Researcher: This site on very short patch repair endonuclease mixes hydrophobic side chains, charged helices and the polar backbone of a strand. How does a nanobody cover the greasy parts while satisfying the polar groups it takes away from water?

The target is: MTDSVSRAQRSRNMAAVRSSNTKPEKVVRSILHRLGLRFRLHQKTLPGTPDIVLRRHATVVLVHGCFWHGHDCPRGKLPETRREFWIPKLQRNRERDLDNERRLLEQGWRVLIVWECELRKPDQLRGRLAEAFSVPE

The starting nanobody is: EVQLVESGGGVVQPGGSLRLSCAASGFSIRIGDLYWYRQAAGIERELIASIDVLGSTRYVDSVKGRFTISRDNSENTMYLQMNSLRAEDTGLYYCAATIIGEDIVRIYWGQGTLVTVSS

This is the structural model for those sequences.
Amino acid sequence: MTDSVSRAQRSRNMAAVRSSNTKPEKVVRSILHRLGLRFRLHQKTLPGTPDIVLRRHATVVLVHGCFWHGHDCPRGKLPETRREFWIPKLQRNRERDLDNERRLLEQGWRVLIVWECELRKPDQLRGRLAEAFSVPE
Amino acid sequence: EVQLVESGGGVVQPGGSLRLSCAASGFSIRIGDLYWYRQAAGIERELIASIDVLGSTRYVDSVKGRFTISRDNSENTMYLQMNSLRAEDTGLYYCAATIIGEDIVRIYWGQGTLVTVSS
Repeated sequence: MTDSVSRAQRSRNMAAVRSSNTKPEKVVRSILHRLGLRFRLHQKTLPGTPDIVLRRHATVVLVHGCFWHGHDCPRGKLPETRREFWIPKLQRNRERDLDNERRLLEQGWRVLIVWECELRKPDQLRGRLAEAFSVPE
Repeated sequence: EVQLVESGGGVVQPGGSLRLSCAASGFSIRIGDLYWYRQAAGIERELIASIDVLGSTRYVDSVKGRFTISRDNSENTMYLQMNSLRAEDTGLYYCAATIIGEDIVRIYWGQGTLVTVSS
């Protein structure tokens, strides 16, 4: 056991790993792959470097953490402490999200959002994605 | 033929409410991503609210908490409920829809409905 690392440090290390190629993104990619859809990842040439790009369907799929993007669910609630720090950060994120959506739409892309909390019911998410892309489940 | 027709615009006092409607024909809104844009005089048209086929909604901060985008698939109509209206909400309001085709997203626009907020 390499316990020279504290529990808090392990938690921070796991959070750093989650900043890219996260479990929510991997789940969504797996669902799309099983639906037979082809996609590319993290296209830097598109506004906002969208997580998943389905060129044949002119669609980007964004996988949003509920807290950071302000989802109307329990996981999206504003923290009780340090509100002066969090409110402006989250407002800038929401403004950036909508600006990126506008720019993507202007370039001919459909934008779909998958929220982190929706991954708790992956069969329901799969059904909604299948319908959105007009493919069988 | 795909058409989008807005209605519900008008003159209202500050603090008032309006409900805009966008009636669609030629496609089912159930399969479309739906948008409201606003254009004030001398300014580019801005996206202010959206609702996608997965049901996710998004709003610009200037309207968040005051405006609500919604859809009624059975009436093939989208709505924008506008509450606590302010003078800066005055403008021409357009609905728009995207419909996915093979290798292309088509965007369709309504003609616009005017909202004037003045005393």

Modeller: We can compare each mutant with the current lead, the best design so far. All structures and outcomes here are computed predictions, not assay results. Numbering is sequential along each chain and follows no antibody scheme.

Researcher: True or false: R58→E, in the binder's CDR2, strengthens binding.

Modeller: False; predicted binding gets weaker. R58 forms a salt bridge with target E101 and lies against target I113. Glutamate would put acid against acid, which may explain why the mutant has no reliable pose.

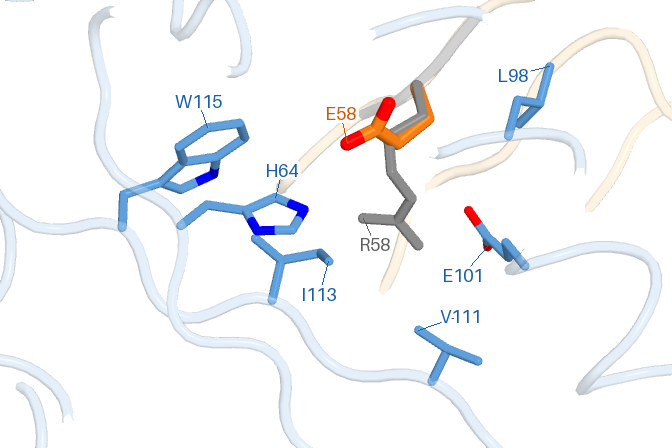
R58→E on the earlier pose near target E101 and I113, with the old side chain gray, the new one orange and target residues blue. These views use one predicted model apiece and draw its polar contacts as dashes; only those that persist from model to model count as bonds in the text.

Researcher: I only have budget for mutants that improve binding. Does T98→V in CDR3 qualify?

Modeller: It doesn't; predicted binding goes down. T98 only grazes target L105, and valine replaces its hydroxyl with a methyl. The mutant cannot be placed confidently, which so faint a contact doesn't explain.

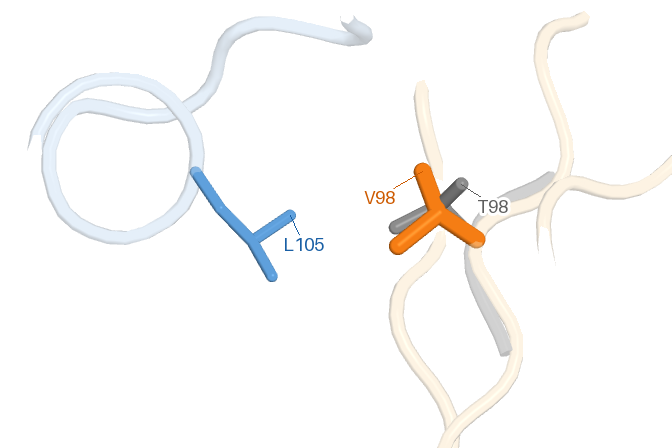
T98→V on the earlier pose, beside target L105.

Researcher: Classify S56→F with R58→I, both in CDR2: enhancing, neutral or detrimental?

Modeller: Detrimental to predicted affinity, with no dependable pose. Both original residues touch target I113, while S56 hydrogen-bonds to target W115 and R58 pairs with target E101. Hydrophobic replacements can make neither polar interaction, though their separate costs are unknown.

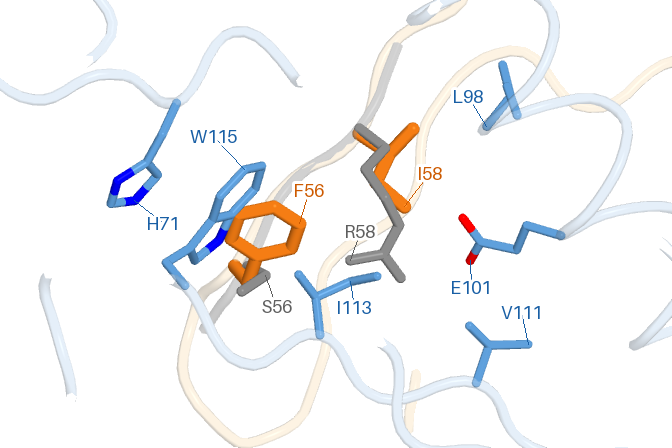
S56→F and R58→I on the earlier pose, near target E101, I113 and W115.

Researcher: True or false: Y35→N in CDR1 with V53→M in CDR2 strengthens binding.

Modeller: False; modelled binding weakens and the pose is uncertain. Y35 rests on target L105, and V53 on target A132. Asparagine may fall short, or methionine may crowd its neighbours.

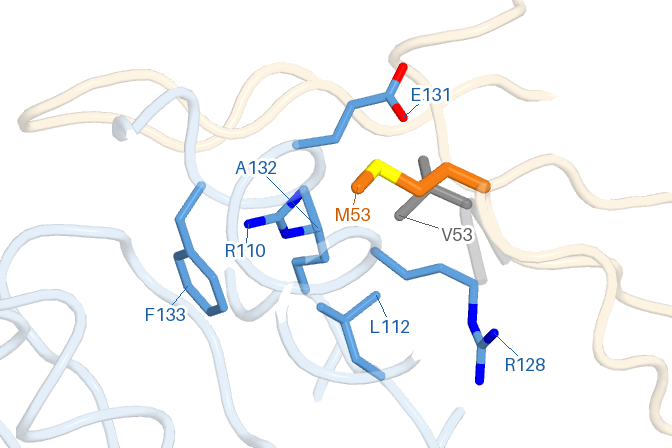
V53→M on the earlier pose, near target L112 and A132.

Researcher: Does G101→R in CDR3 earn a place in my budget?

Modeller: It does; predicted binding rises greatly, and this becomes the current lead. Neither glycine nor arginine holds a steady target contact here. Elsewhere, binder R58 gains a hydrogen bond to the target's V111 backbone, while binder V105 and I107 lose contact with target A58 and L105, respectively. Replacing a flexible glycine might restrain the loop, but the contacts don't establish the cause.

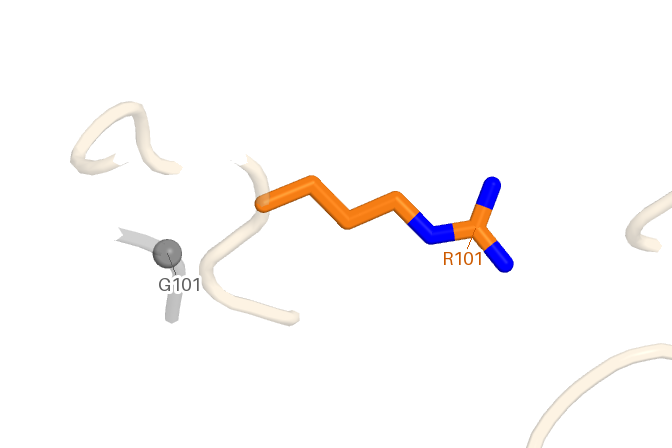
G101→R, with no target residue close enough to draw.

Researcher: How would you classify the binder's R58→K?

Modeller: Strongly detrimental to predicted affinity. Arginine reaches target E101, I113 and the V111 backbone, whereas lysine pairs with target E95 in a different pose. Positive charge alone seems insufficient, perhaps because arginine's broad guanidinium group can serve several partners at once.

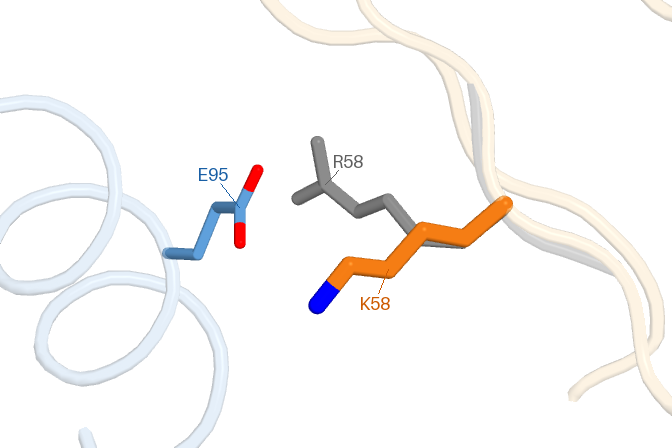
R58→K beside target E95, with the old binder laid onto the new pose.

Researcher: True or false: L54→V in CDR2 strengthens binding.

Modeller: False; predicted binding is far weaker, with no convincing pose. L54 nestles among target L112, R128 and L129. Valine is also hydrophobic, but shorter and branched nearer the backbone, so it probably cannot fill that space.

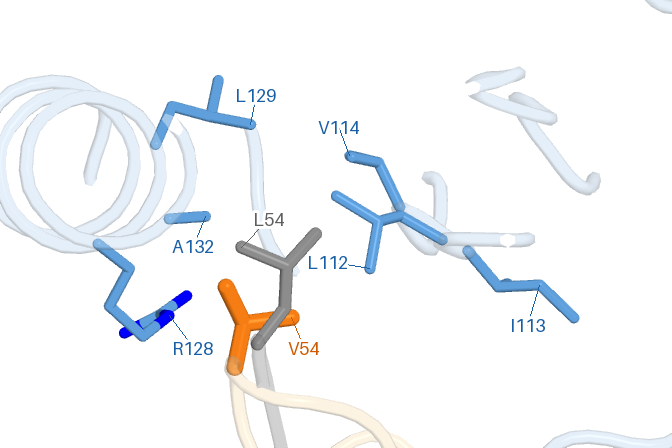
L54→V on the earlier pose, near target L112, R128 and L129.

Researcher: Do R30→S and D33→N, together in CDR1, qualify for the budget?

Modeller: They don't; computed binding drops sharply. In the current lead, R30 forms a salt bridge with target E131, and D33 lies against target R110. The mutant docks differently, with S30 lacking a steady partner and N33 meeting target L98. Losing the bridge may matter, but this pair cannot separate the edits.

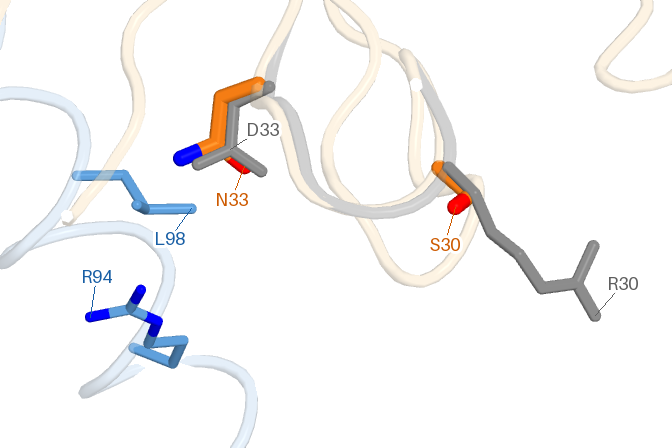
R30→S and D33→N with target R94 and L98, the old binder laid onto the new pose.

Researcher: Classify Y35→W in CDR1 with D103→E in CDR3.

Modeller: Strongly detrimental in the prediction, leaving no trustworthy pose. Y35 sits against target L105, while D103 skims target R56 and A58. Both edits keep the general chemistry but add size, so either might fit poorly.

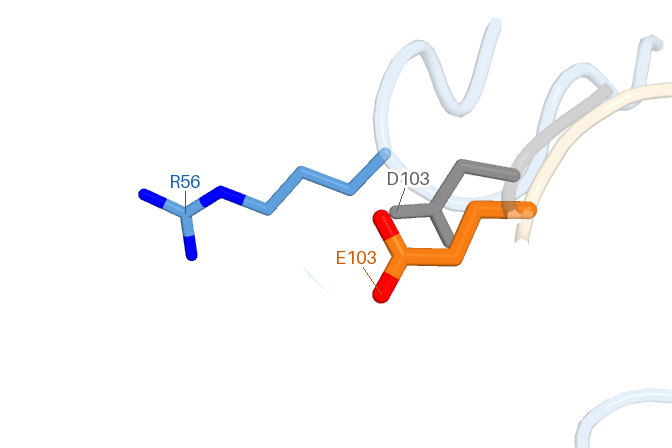
D103→E beside target R56.

Researcher: True or false: T57→H in CDR2 with D103→G in CDR3 strengthens binding.

Modeller: True, predicted binding improves, and both edits join G101→R in the current lead. Binder H57 keeps threonine's light touch on target W115 and also brushes target D72. Binder G103, like the aspartate, hardly meets target R56 and A58. Histidine might suit the nearby acid, or glycine might relax the loop, but neither can take sole credit.

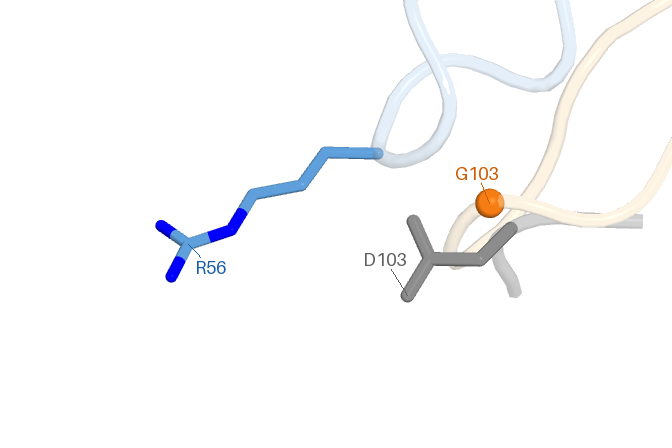
D103→G beside target R56.

Researcher: Is the binder's R58→W with G103→D worth my budget?

Modeller: It isn't; expected binding falls steeply, and no pose is well supported. Tryptophan is bulky and cannot reproduce arginine's salt bridge to target E101. The other edit restores aspartate near target R56, undoing part of the previous change, and may contribute.

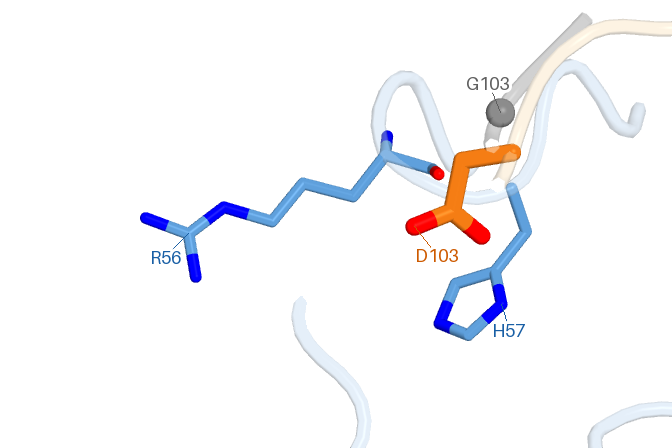
G103→D on the earlier pose, near target R56 and H57.

Researcher: Is the binder's R58→S alone enhancing, neutral or detrimental?

Modeller: Strongly detrimental to modelled affinity. Serine only grazes target L98, E101 and I113, without arginine's salt bridge or backbone hydrogen bond. This position appears to need reach as well as charge.

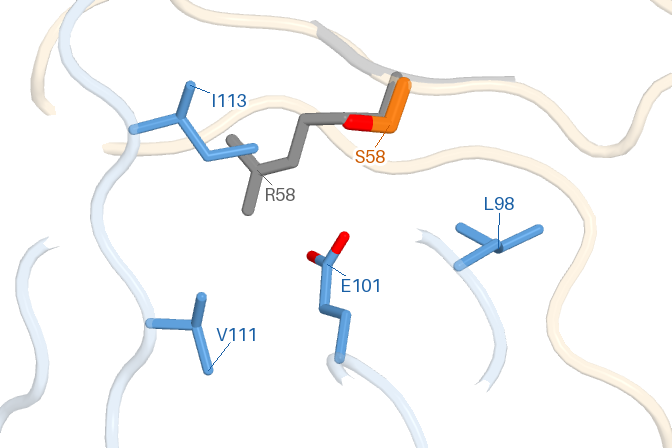
R58→S near target L98, E101, V111 and I113.

Researcher: True or false: S50→D with S56→I, both in CDR2, strengthens binding.

Modeller: False; predicted binding gets weaker. S50 hydrogen-bonds to target E101, and S56 to the target's W115 and I113 backbone. In the mutant's different pose, D50 has no steady partner and I56 meets target Q91. Aspartate probably repels target E101, and isoleucine has no hydroxyl to offer.

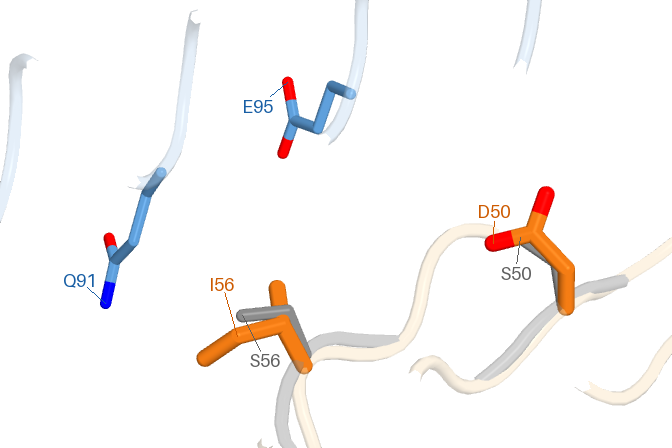
S50→D and S56→I with target Q91 and E95, the old binder laid onto the new pose.

Researcher: Does the binder's S50→D qualify when paired with G103→A?

Modeller: It doesn't; predicted binding goes far down. D50 loses serine's bond to target E101 and merely brushes target L98. The pose shifts, with A103 touching target R128 and bonding backbone to backbone with target I113. Meanwhile, binder L47, D52 and V53 lose their packing against target L98, L112 and A132, respectively. Both mutants carrying D50 fare poorly, which suggests charge repulsion without isolating it.

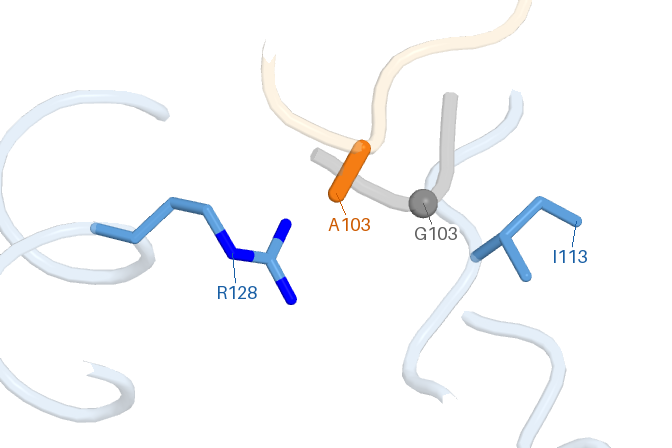
G103→A with target I113 and R128, the old binder laid onto the new pose.

Researcher: Classify V53→T in CDR2.

Modeller: Strongly detrimental to computed affinity. Valine fits against target L112 and A132, while threonine only skims those and target R110. Hydrogen bonds also disappear between binder R58 and the target's V111 backbone, and between binder D61 and target Q91. The shapes are similar, so the likely cost is putting a hydroxyl on a hydrophobic patch.

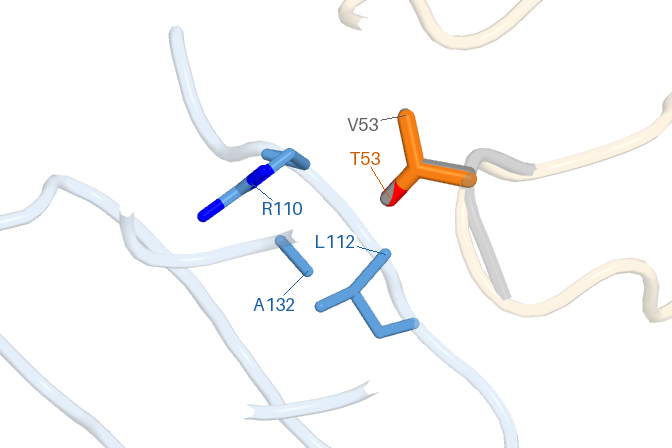
V53→T near target R110, L112 and A132.

Researcher: True or false: the binder's L54→F with G103→D strengthens binding.

Modeller: False; predicted binding is much weaker, without a reliable pose. Phenylalanine may be too large for leucine's place among target L112, R128 and L129. Aspartate also returns near target R56, so the ring cannot be blamed alone.

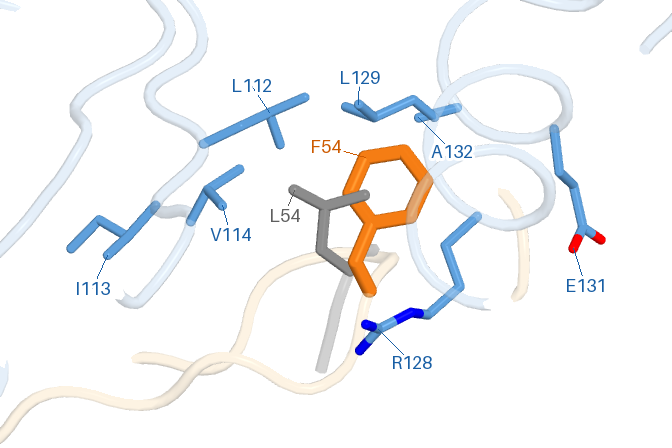
L54→F on the earlier pose, near target L112, R128 and L129.

Researcher: Does D33→N in CDR1 qualify by itself?

Modeller: It qualifies; predicted binding goes up, and the edit joins the current lead. N33 keeps the contact with target R110 and adds a hydrogen bond to the target's V111 backbone, plausibly because an amide can donate one where a carboxylate cannot. Binder I107 also regains target L105. This points to R30→S as the trouble in the earlier pair, although the backgrounds differ.

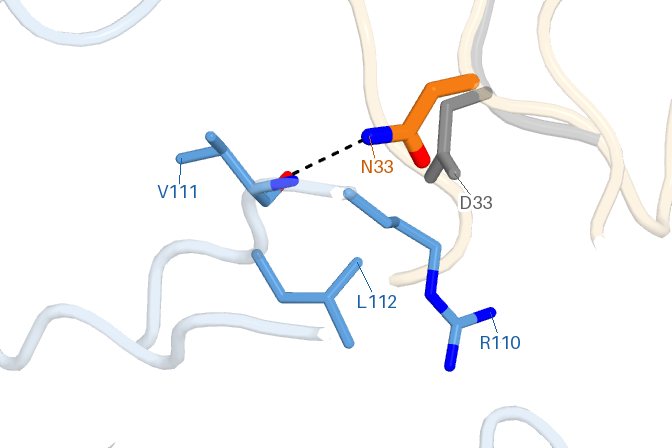
D33→N near target R110, V111 and L112.

Researcher: Which design ranks highest overall?

Modeller: The one carrying D33→N, T57→H, G101→R and D103→G. Its predicted binding is far better than the start's, and its confidently modelled interface includes a hydrogen bond from binder H57 to target D72.

Its sequence is: EVQLVESGGGVVQPGGSLRLSCAASGFSIRIGNLYWYRQAAGIERELIASIDVLGSHRYVDSVKGRFTISRDNSENTMYLQMNSLRAEDTGLYYCAATIIREGIVRIYWGQGTLVTVSS

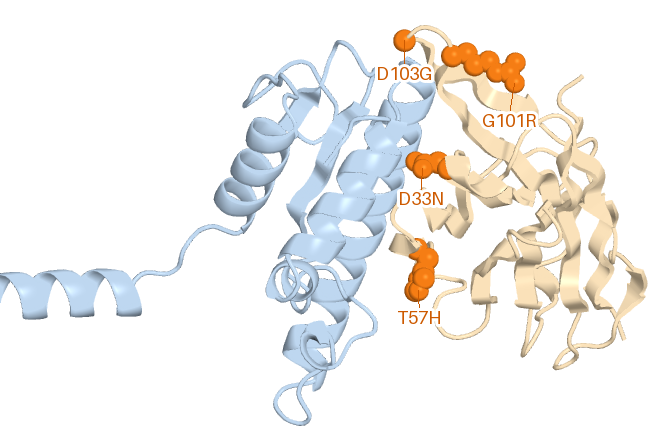
The whole final complex, with the target pale blue, the binder pale orange and side chains that differ from the start as orange spheres.

Researcher: So what does this target want from a binder?

Modeller: The predictions favor an interface centred on CDR2. Single edits give the clearest support to arginine at binder position 58, facing target E101, and to valine at 53 and leucine at 54, covering the hydrophobic patch around target L112. Small polar binder residues supply hydrogen bonds: N33, D52 and S56 to the target's strand backbone, and S50 to target E101.

Around that core, the predictions favor keeping binder R30 opposite target E131 and binder Y35 against target L105, though that evidence comes from paired edits. Binder H57 and G103 are supported only together, and binder R101 is strongly favored despite having no steady contact.

They argue against acids facing target E101, hydrophobic replacements for the hydrogen-bonding serine at binder position 56, and added polarity on the hydrophobic patch. Even conservative edits to the binder, such as lysine at 58, threonine at 53 or valine at 54, carry a large predicted cost.